Engineer: The target is a putative quinol monooxygenase from Desulfosediminicola: MNTVYVTATVKAKPGMEKSLARELSAVVPKVRSEKGCLRYDLHISTDDVSTFLFYEIWESKEALEAHAKAPTLTTLQEKIADMIVSGEVRTWSEMNILM

The starting binder is a nanobody: QVQLQESGGGLVQAGGSLRLSCAASGSISSIYVMGWYRQAPGKEREFVAGIFDDGRTYYADSVKGRFTISRDNAKNTVYLQMNSLKPEDTAVYYCAVSGEALSWVYLRFGTNFLYWGQGTQVTVSS

Predicted complex (target, then binder):
Amino acid sequence: MNTVYVTATVKAKPGMEKSLARELSAVVPKVRSEKGCLRYDLHISTDDVSTFLFYEIWESKEALEAHAKAPTLTTLQEKIADMIVSGEVRTWSEMNILM
Amino acid sequence: QVQLQESGGGLVQAGGSLRLSCAASGSISSIYVMGWYRQAPGKEREFVAGIFDDGRTYYADSVKGRFTISRDNAKNTVYLQMNSLKPEDTAVYYCAVSGEALSWVYLRFGTNFLYWGQGTQVTVSS
């Protein structure tokens, strides 16, 4: 199985920054308990307080796909749909770096 | 490498119907989500409809109740049934696919698709 690294960003609508942060923060412990979740960390941009980033590590593509369909995430998506103006999710593989 | 081929566009009178198809071919391990986007002259590309591998569907408000998206996973093909067409639906329609696990909220931004079709023209005359 190949480990999958994820960056997921969302940008809040003006005035929705605190509400978005609250909803995103609330799911972090629940997602960390999902099978195959190796890391799930929430970040806020240093120069744009409306932009948030999840840095995620999943033990496999199958674990990530299960997460994408899980009630915790699908419920979150419903709650935040009207709070955001943009977003992007990217997946990454670790490069092997010879020393 | 994934290639996408749209078909089914054309000229139709207002109130008519068209069915678009988009077949994905090439080196495809899995297709998590397939979507339709459209771009009218002088306008930004906009989301029309998306469908996930488990059958969940999402529609832009402007097409709800008139358009139906479906997919055939065995053929890696997505369809868009467009009913009750209006002149405002005139656009080039593009299909897009992703093998990445996307949330439905990202569909409307169109930012995560690596593979896009060449587009098929839909023209609705008044």

Where do they meet?

Analyst: The site spans the target's helical surface from Lys61 to Ala81, loop residue Ile84, and strands Ala8 to Val10 and Val85 to Thr91. The binder's CDR3 covers most of it, while CDR1 and CDR2 sit near the target's Lys69. Numbering is sequential along each chain, with no antibody scheme. All structures, and all judgments of whether binding rises, falls or holds, are computed rather than measured.

Engineer: In CDR3, Ser103 hydrogen-bonds to the target's Gln77, and Val105 rests on Gln77 and Ala81. What's the verdict on S103G with V105I: tighter, looser or the same?

Analyst: Tighter, by prediction, so this becomes the working design. Gly103 only grazes Gln77, but the binder's Trp104 gains hydrogen bonds to it, and Ile105 reaches the target's Ile80 and Ile84 too. Loop freedom or extra hydrophobic contact may help; neither change is isolated.

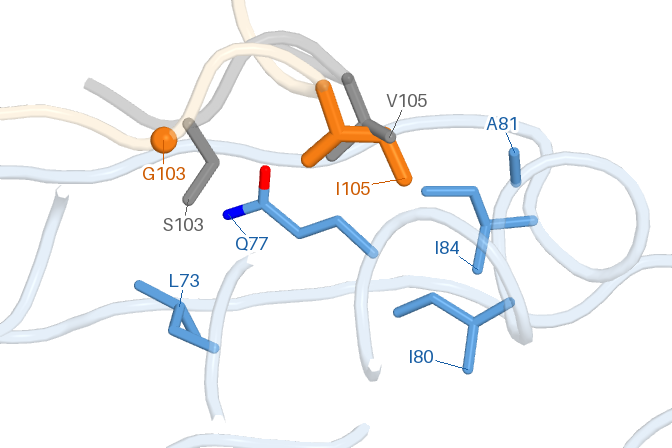
S103G and V105I near Gln77, Ile80 and Ile84, with old side chains gray, new ones orange and target residues blue. Here and below, any dashes link polar atoms that lie close in one sampled model; the text counts only contacts that most of the models share.

Engineer: Asp53 in CDR2 forms a salt bridge with the target's Lys69 but lies near like-charged Glu65. Would switching to D53W improve our hit?

Analyst: No, it's a large predicted setback, with no reliable placement of the binder. Losing the salt bridge and adding bulk probably outweigh any relief from repulsion.

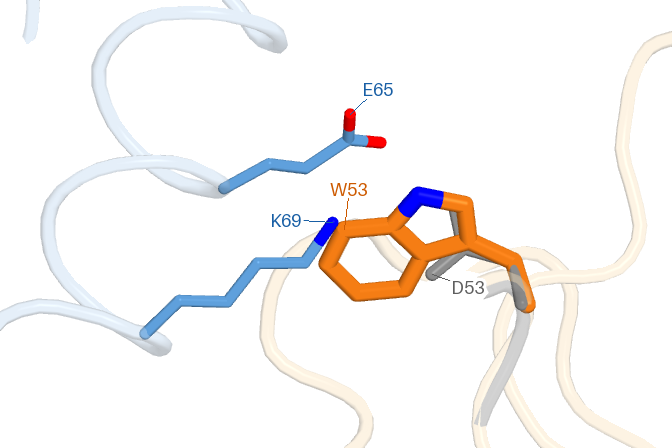
D53W laid onto the earlier design's pose, beside the target's Glu65 and Lys69.

Engineer: Leu102 in CDR3 just brushes the target's Ala68. Does L102A gain or lose affinity?

Analyst: It loses much predicted affinity, and the pose becomes uncertain. That faint contact doesn't explain it; perhaps leucine's bulk supports the loop.

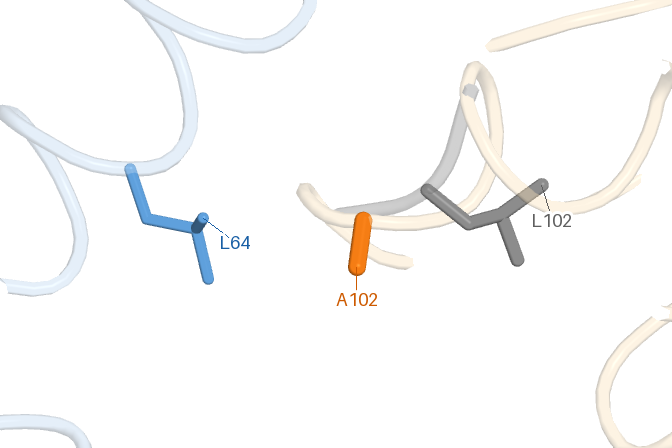
L102A near the target's Leu64.

Engineer: Glu100 in CDR3 touches and hydrogen-bonds to the target's Thr91. E100R: good idea or bad?

Analyst: Good idea; modelled affinity rises, and the change is kept. Arg100 still touches Thr91 and bonds to the backbone of the target's Val89, while the binder's Leu102 settles against Val89. Arginine's reach may suit this strand, though neighbouring contacts also shift.

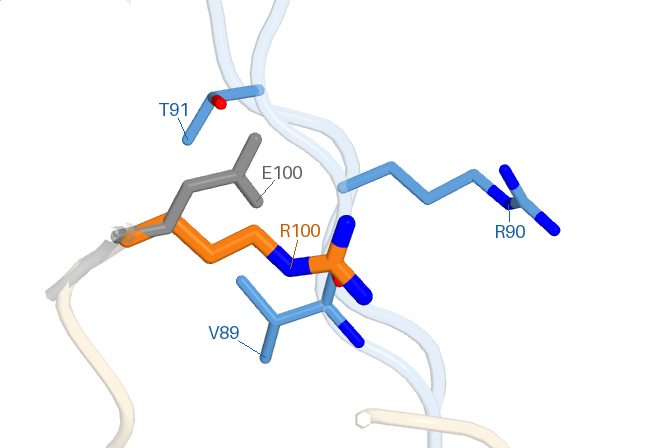
E100R beside the target's Val89, Arg90 and Thr91.

Engineer: In CDR3, Gly99 skims the target's Lys61, and Tyr106 covers Val10 and Gly87 to Val89. Does G99P with Y106V retain less affinity than the working design?

Analyst: Yes, far less is predicted, and no convincing pose emerges. Proline may distort the loop, or valine leave the strands uncovered.

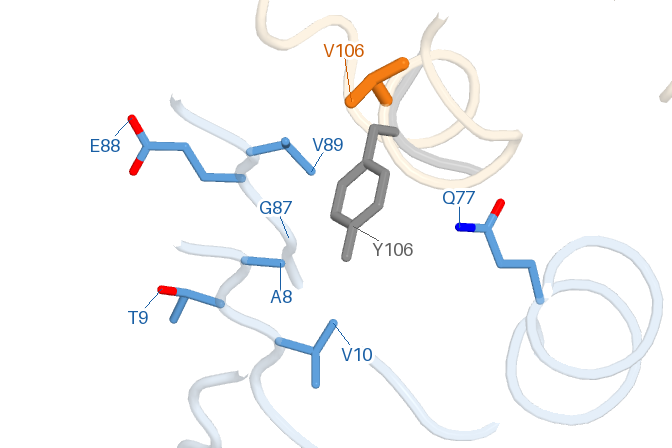
Y106V near the target's Thr9, Val10 and Val89.

Engineer: Tyr32 in CDR1 lies against the target's Glu65 and Lys69. Would Y32K mature affinity?

Analyst: No, it sharply erodes computed affinity. Lys32 forms a salt bridge with Glu65, but the binder's Asp53 loses its bridge to Lys69. The new charge seems a poor substitute for the ring's broad packing.

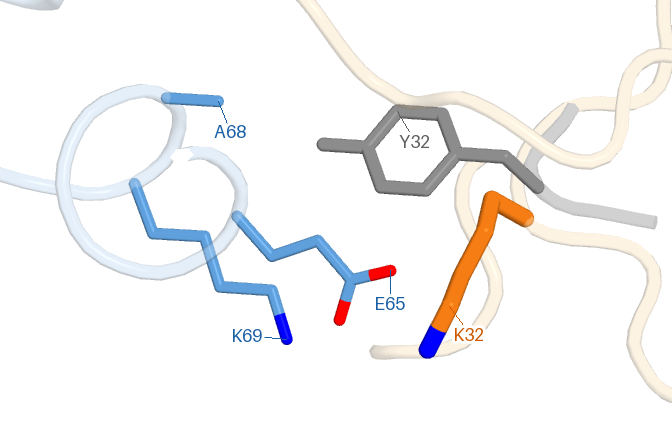
Y32K beside the target's Glu65, Ala68 and Lys69.

Engineer: The binder's Leu102 now rests on the target's Val89. Is L102F tighter, looser or the same?

Analyst: Much tighter in the prediction, so Phe102 joins the working design. It also rests on Val89, and the binder's Tyr106 regains a hydrogen bond to the target's Thr9 backbone. The rigid ring may fill the space better and seat the loop.

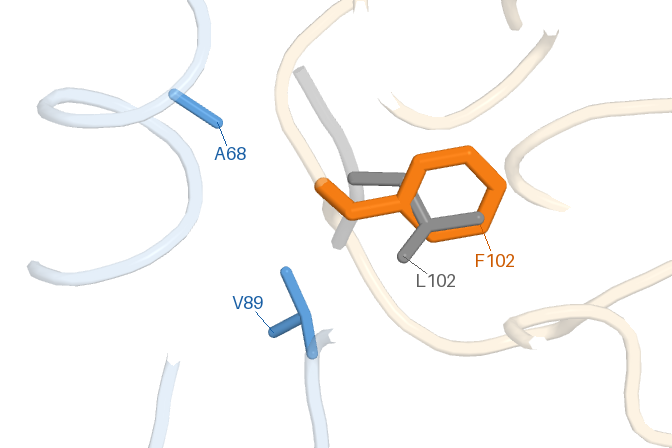
L102F near the target's Ala68 and Val89.

Engineer: The binder's Gly99 still skims Lys61, and Tyr106 has that bond plus its strand packing. Would adopting G99T with Y106F be an improvement?

Analyst: No, a predicted setback. Thr99 hardly reaches Lys61, and Phe106 keeps most of the packing but loses the target's Glu88 and the Thr9 bond. The missing hydroxyl is a plausible cause, though threonine could contribute.

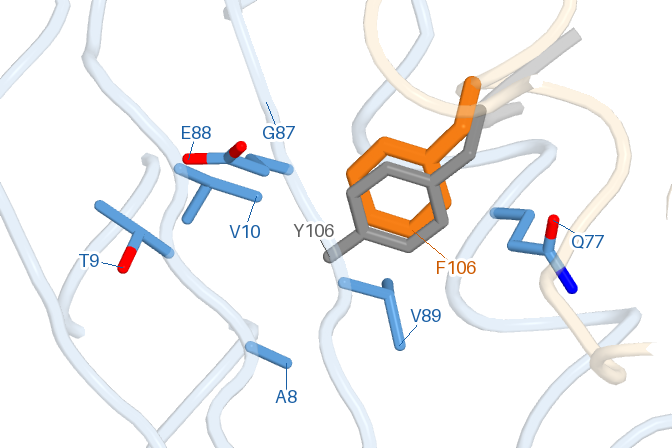
Y106F near the target's Thr9, Val10 and Glu88.

Engineer: In CDR3, Phe102 meets the target's Val89, and Phe109 lies along Ile84 to Gly87. Does F102L with F109G gain or lose affinity?

Analyst: It loses heavily in the model, leaving no trustworthy pose. This undoes a favorable change and removes another ring, so both probably cost something.

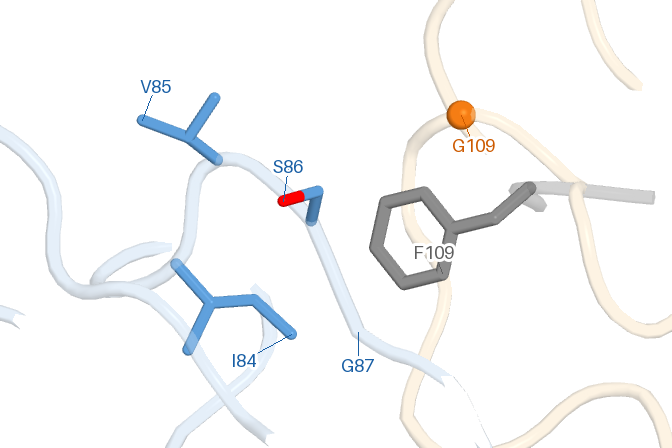
F109G beside the target's Ile84 to Gly87.

Engineer: Then take the binder's Phe109 alone, on that same stretch. Is F109Q a good idea?

Analyst: Bad idea; predicted binding drops steeply. Gln109 bonds to the target's Val85 backbone but packs only against Ser86. One polar bond apparently can't replace a broad aromatic face.

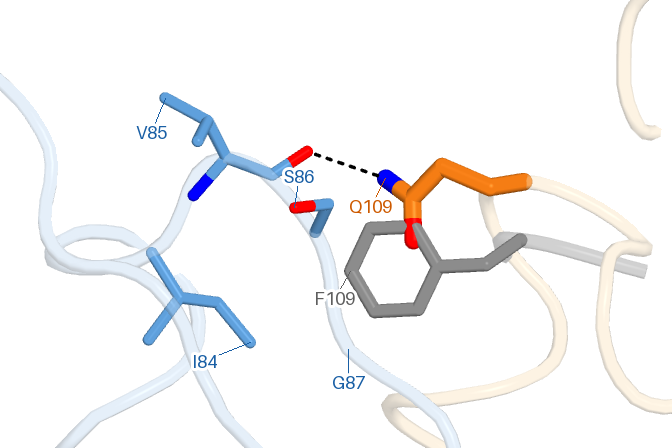
F109Q beside the target's Ile84, Val85, Ser86 and Gly87.

Engineer: The binder's Gly103 lightly touches the target's Ala68, Leu73 and Gln77. Does G103Y retain less affinity?

Analyst: Yes, much less, as modelled. Tyr103 contacts Ala68, Leu73 and Val89, but the binder's Arg100, Ala101 and Phe102 all lose packing. The ring probably displaces its neighbours.

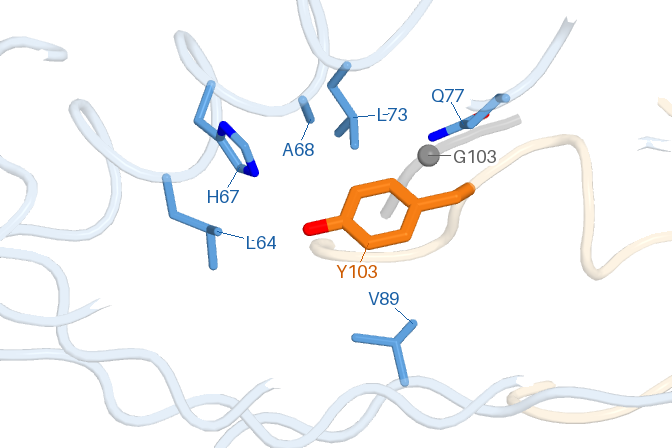
G103Y among the target's Ala68, Leu73, Gln77 and Val89.

Engineer: Asn112 in CDR3 touches the target's Val89 and hydrogen-bonds to its backbone. Would N112Y count as affinity-maturing?

Analyst: No, expected affinity erodes badly. Tyr112 lies against the target's Glu88 instead, losing both Val89 contacts. A compact amide seems better suited to this strand's backbone.

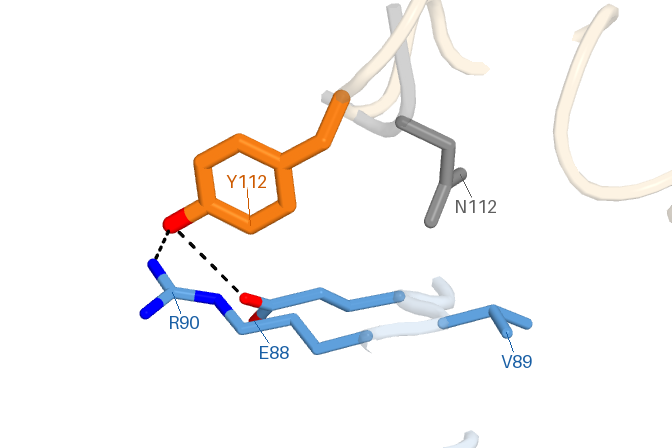
N112Y beside the target's Glu88, Val89 and Arg90.

Engineer: The binder's Arg100 now only rests on the target's Thr91. What's the verdict on reverting it with R100E?

Analyst: Looser, by prediction, although Glu100 hydrogen-bonds to Thr91 and the binder's Gly99 bonds to the target's Lys61. Arginine is preferred even without its earlier Val89 bond, so the contacts don't explain this.

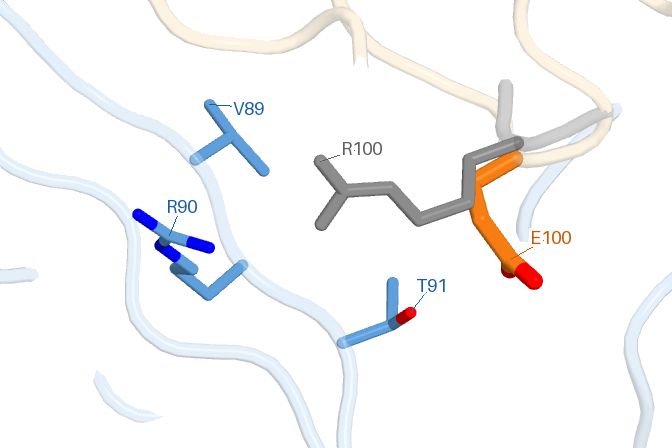
R100E beside the target's Val89, Arg90 and Thr91.

Engineer: The binder's Tyr32 still spans the target's Glu65 and Lys69. Would Y32L improve on the working design?

Analyst: No, it's a major computed setback. Leu32 keeps only Glu65, and the binder's Asp54 also loses contact with Lys69. As with lysine, the likely problem is losing a ring that covers both helix residues.

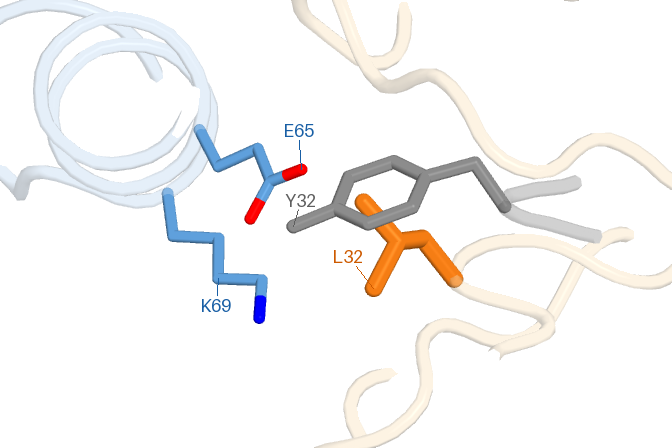
Y32L beside the target's Glu65 and Lys69.

Engineer: Asp54 in CDR2 sits against the target's Lys69. Does D54I gain or lose affinity?

Analyst: It is predicted to lose a great deal. Ile54 still touches Lys69, which suggests that aspartate's negative charge matters more than contact alone.

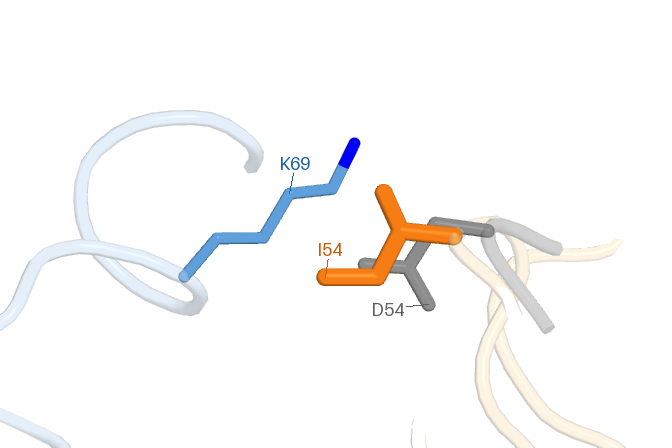
D54I beside the target's Lys69.

Engineer: And D54H, replacing the same aspartate next to Lys69: good or bad for binding?

Analyst: Bad; modelled binding falls sharply, with no dependable pose. Histidine is bulkier and also lacks the negative charge, which fits the same inference.

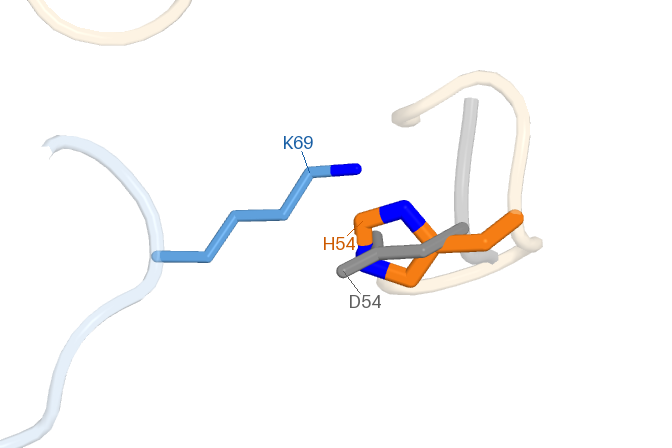
D54H laid onto the earlier design's pose, beside the target's Lys69.

Engineer: Which design comes out best?

Analyst: The one carrying E100R, L102F, S103G and V105I, with a confidently modelled interface and far better predicted binding than the start: QVQLQESGGGLVQAGGSLRLSCAASGSISSIYVMGWYRQAPGKEREFVAGIFDDGRTYYADSVKGRFTISRDNAKNTVYLQMNSLKPEDTAVYYCAVSGRAFGWIYLRFGTNFLYWGQGTQVTVSS

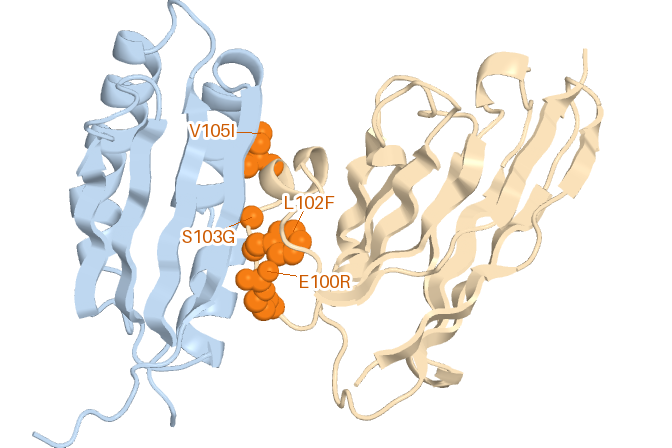
The whole final complex, target pale blue and binder pale orange, with side chains that differ from the start as orange spheres.

Engineer: What does this target want from a binder?

Analyst: The predictions favor binder rings along the target's strands: Phe102 on Val89, Phe109 across Ile84 to Gly87, and Tyr106 over Val10, bonding to Thr9. Beside them, they prefer Arg100 to glutamate, and the small amide of Asn112 at Val89's backbone. On the helical side, they favor Gly103 paired with Ile105 near the target's Gln77, Tyr32 across Glu65 and Lys69, and acidic Asp53 and Asp54 beside Lys69.

They disfavor removing those rings or negative charges, and placing bulky tyrosine at binder position 103 or 112. A new hydrogen bond or salt bridge is a poor predicted trade here when it costs aromatic packing.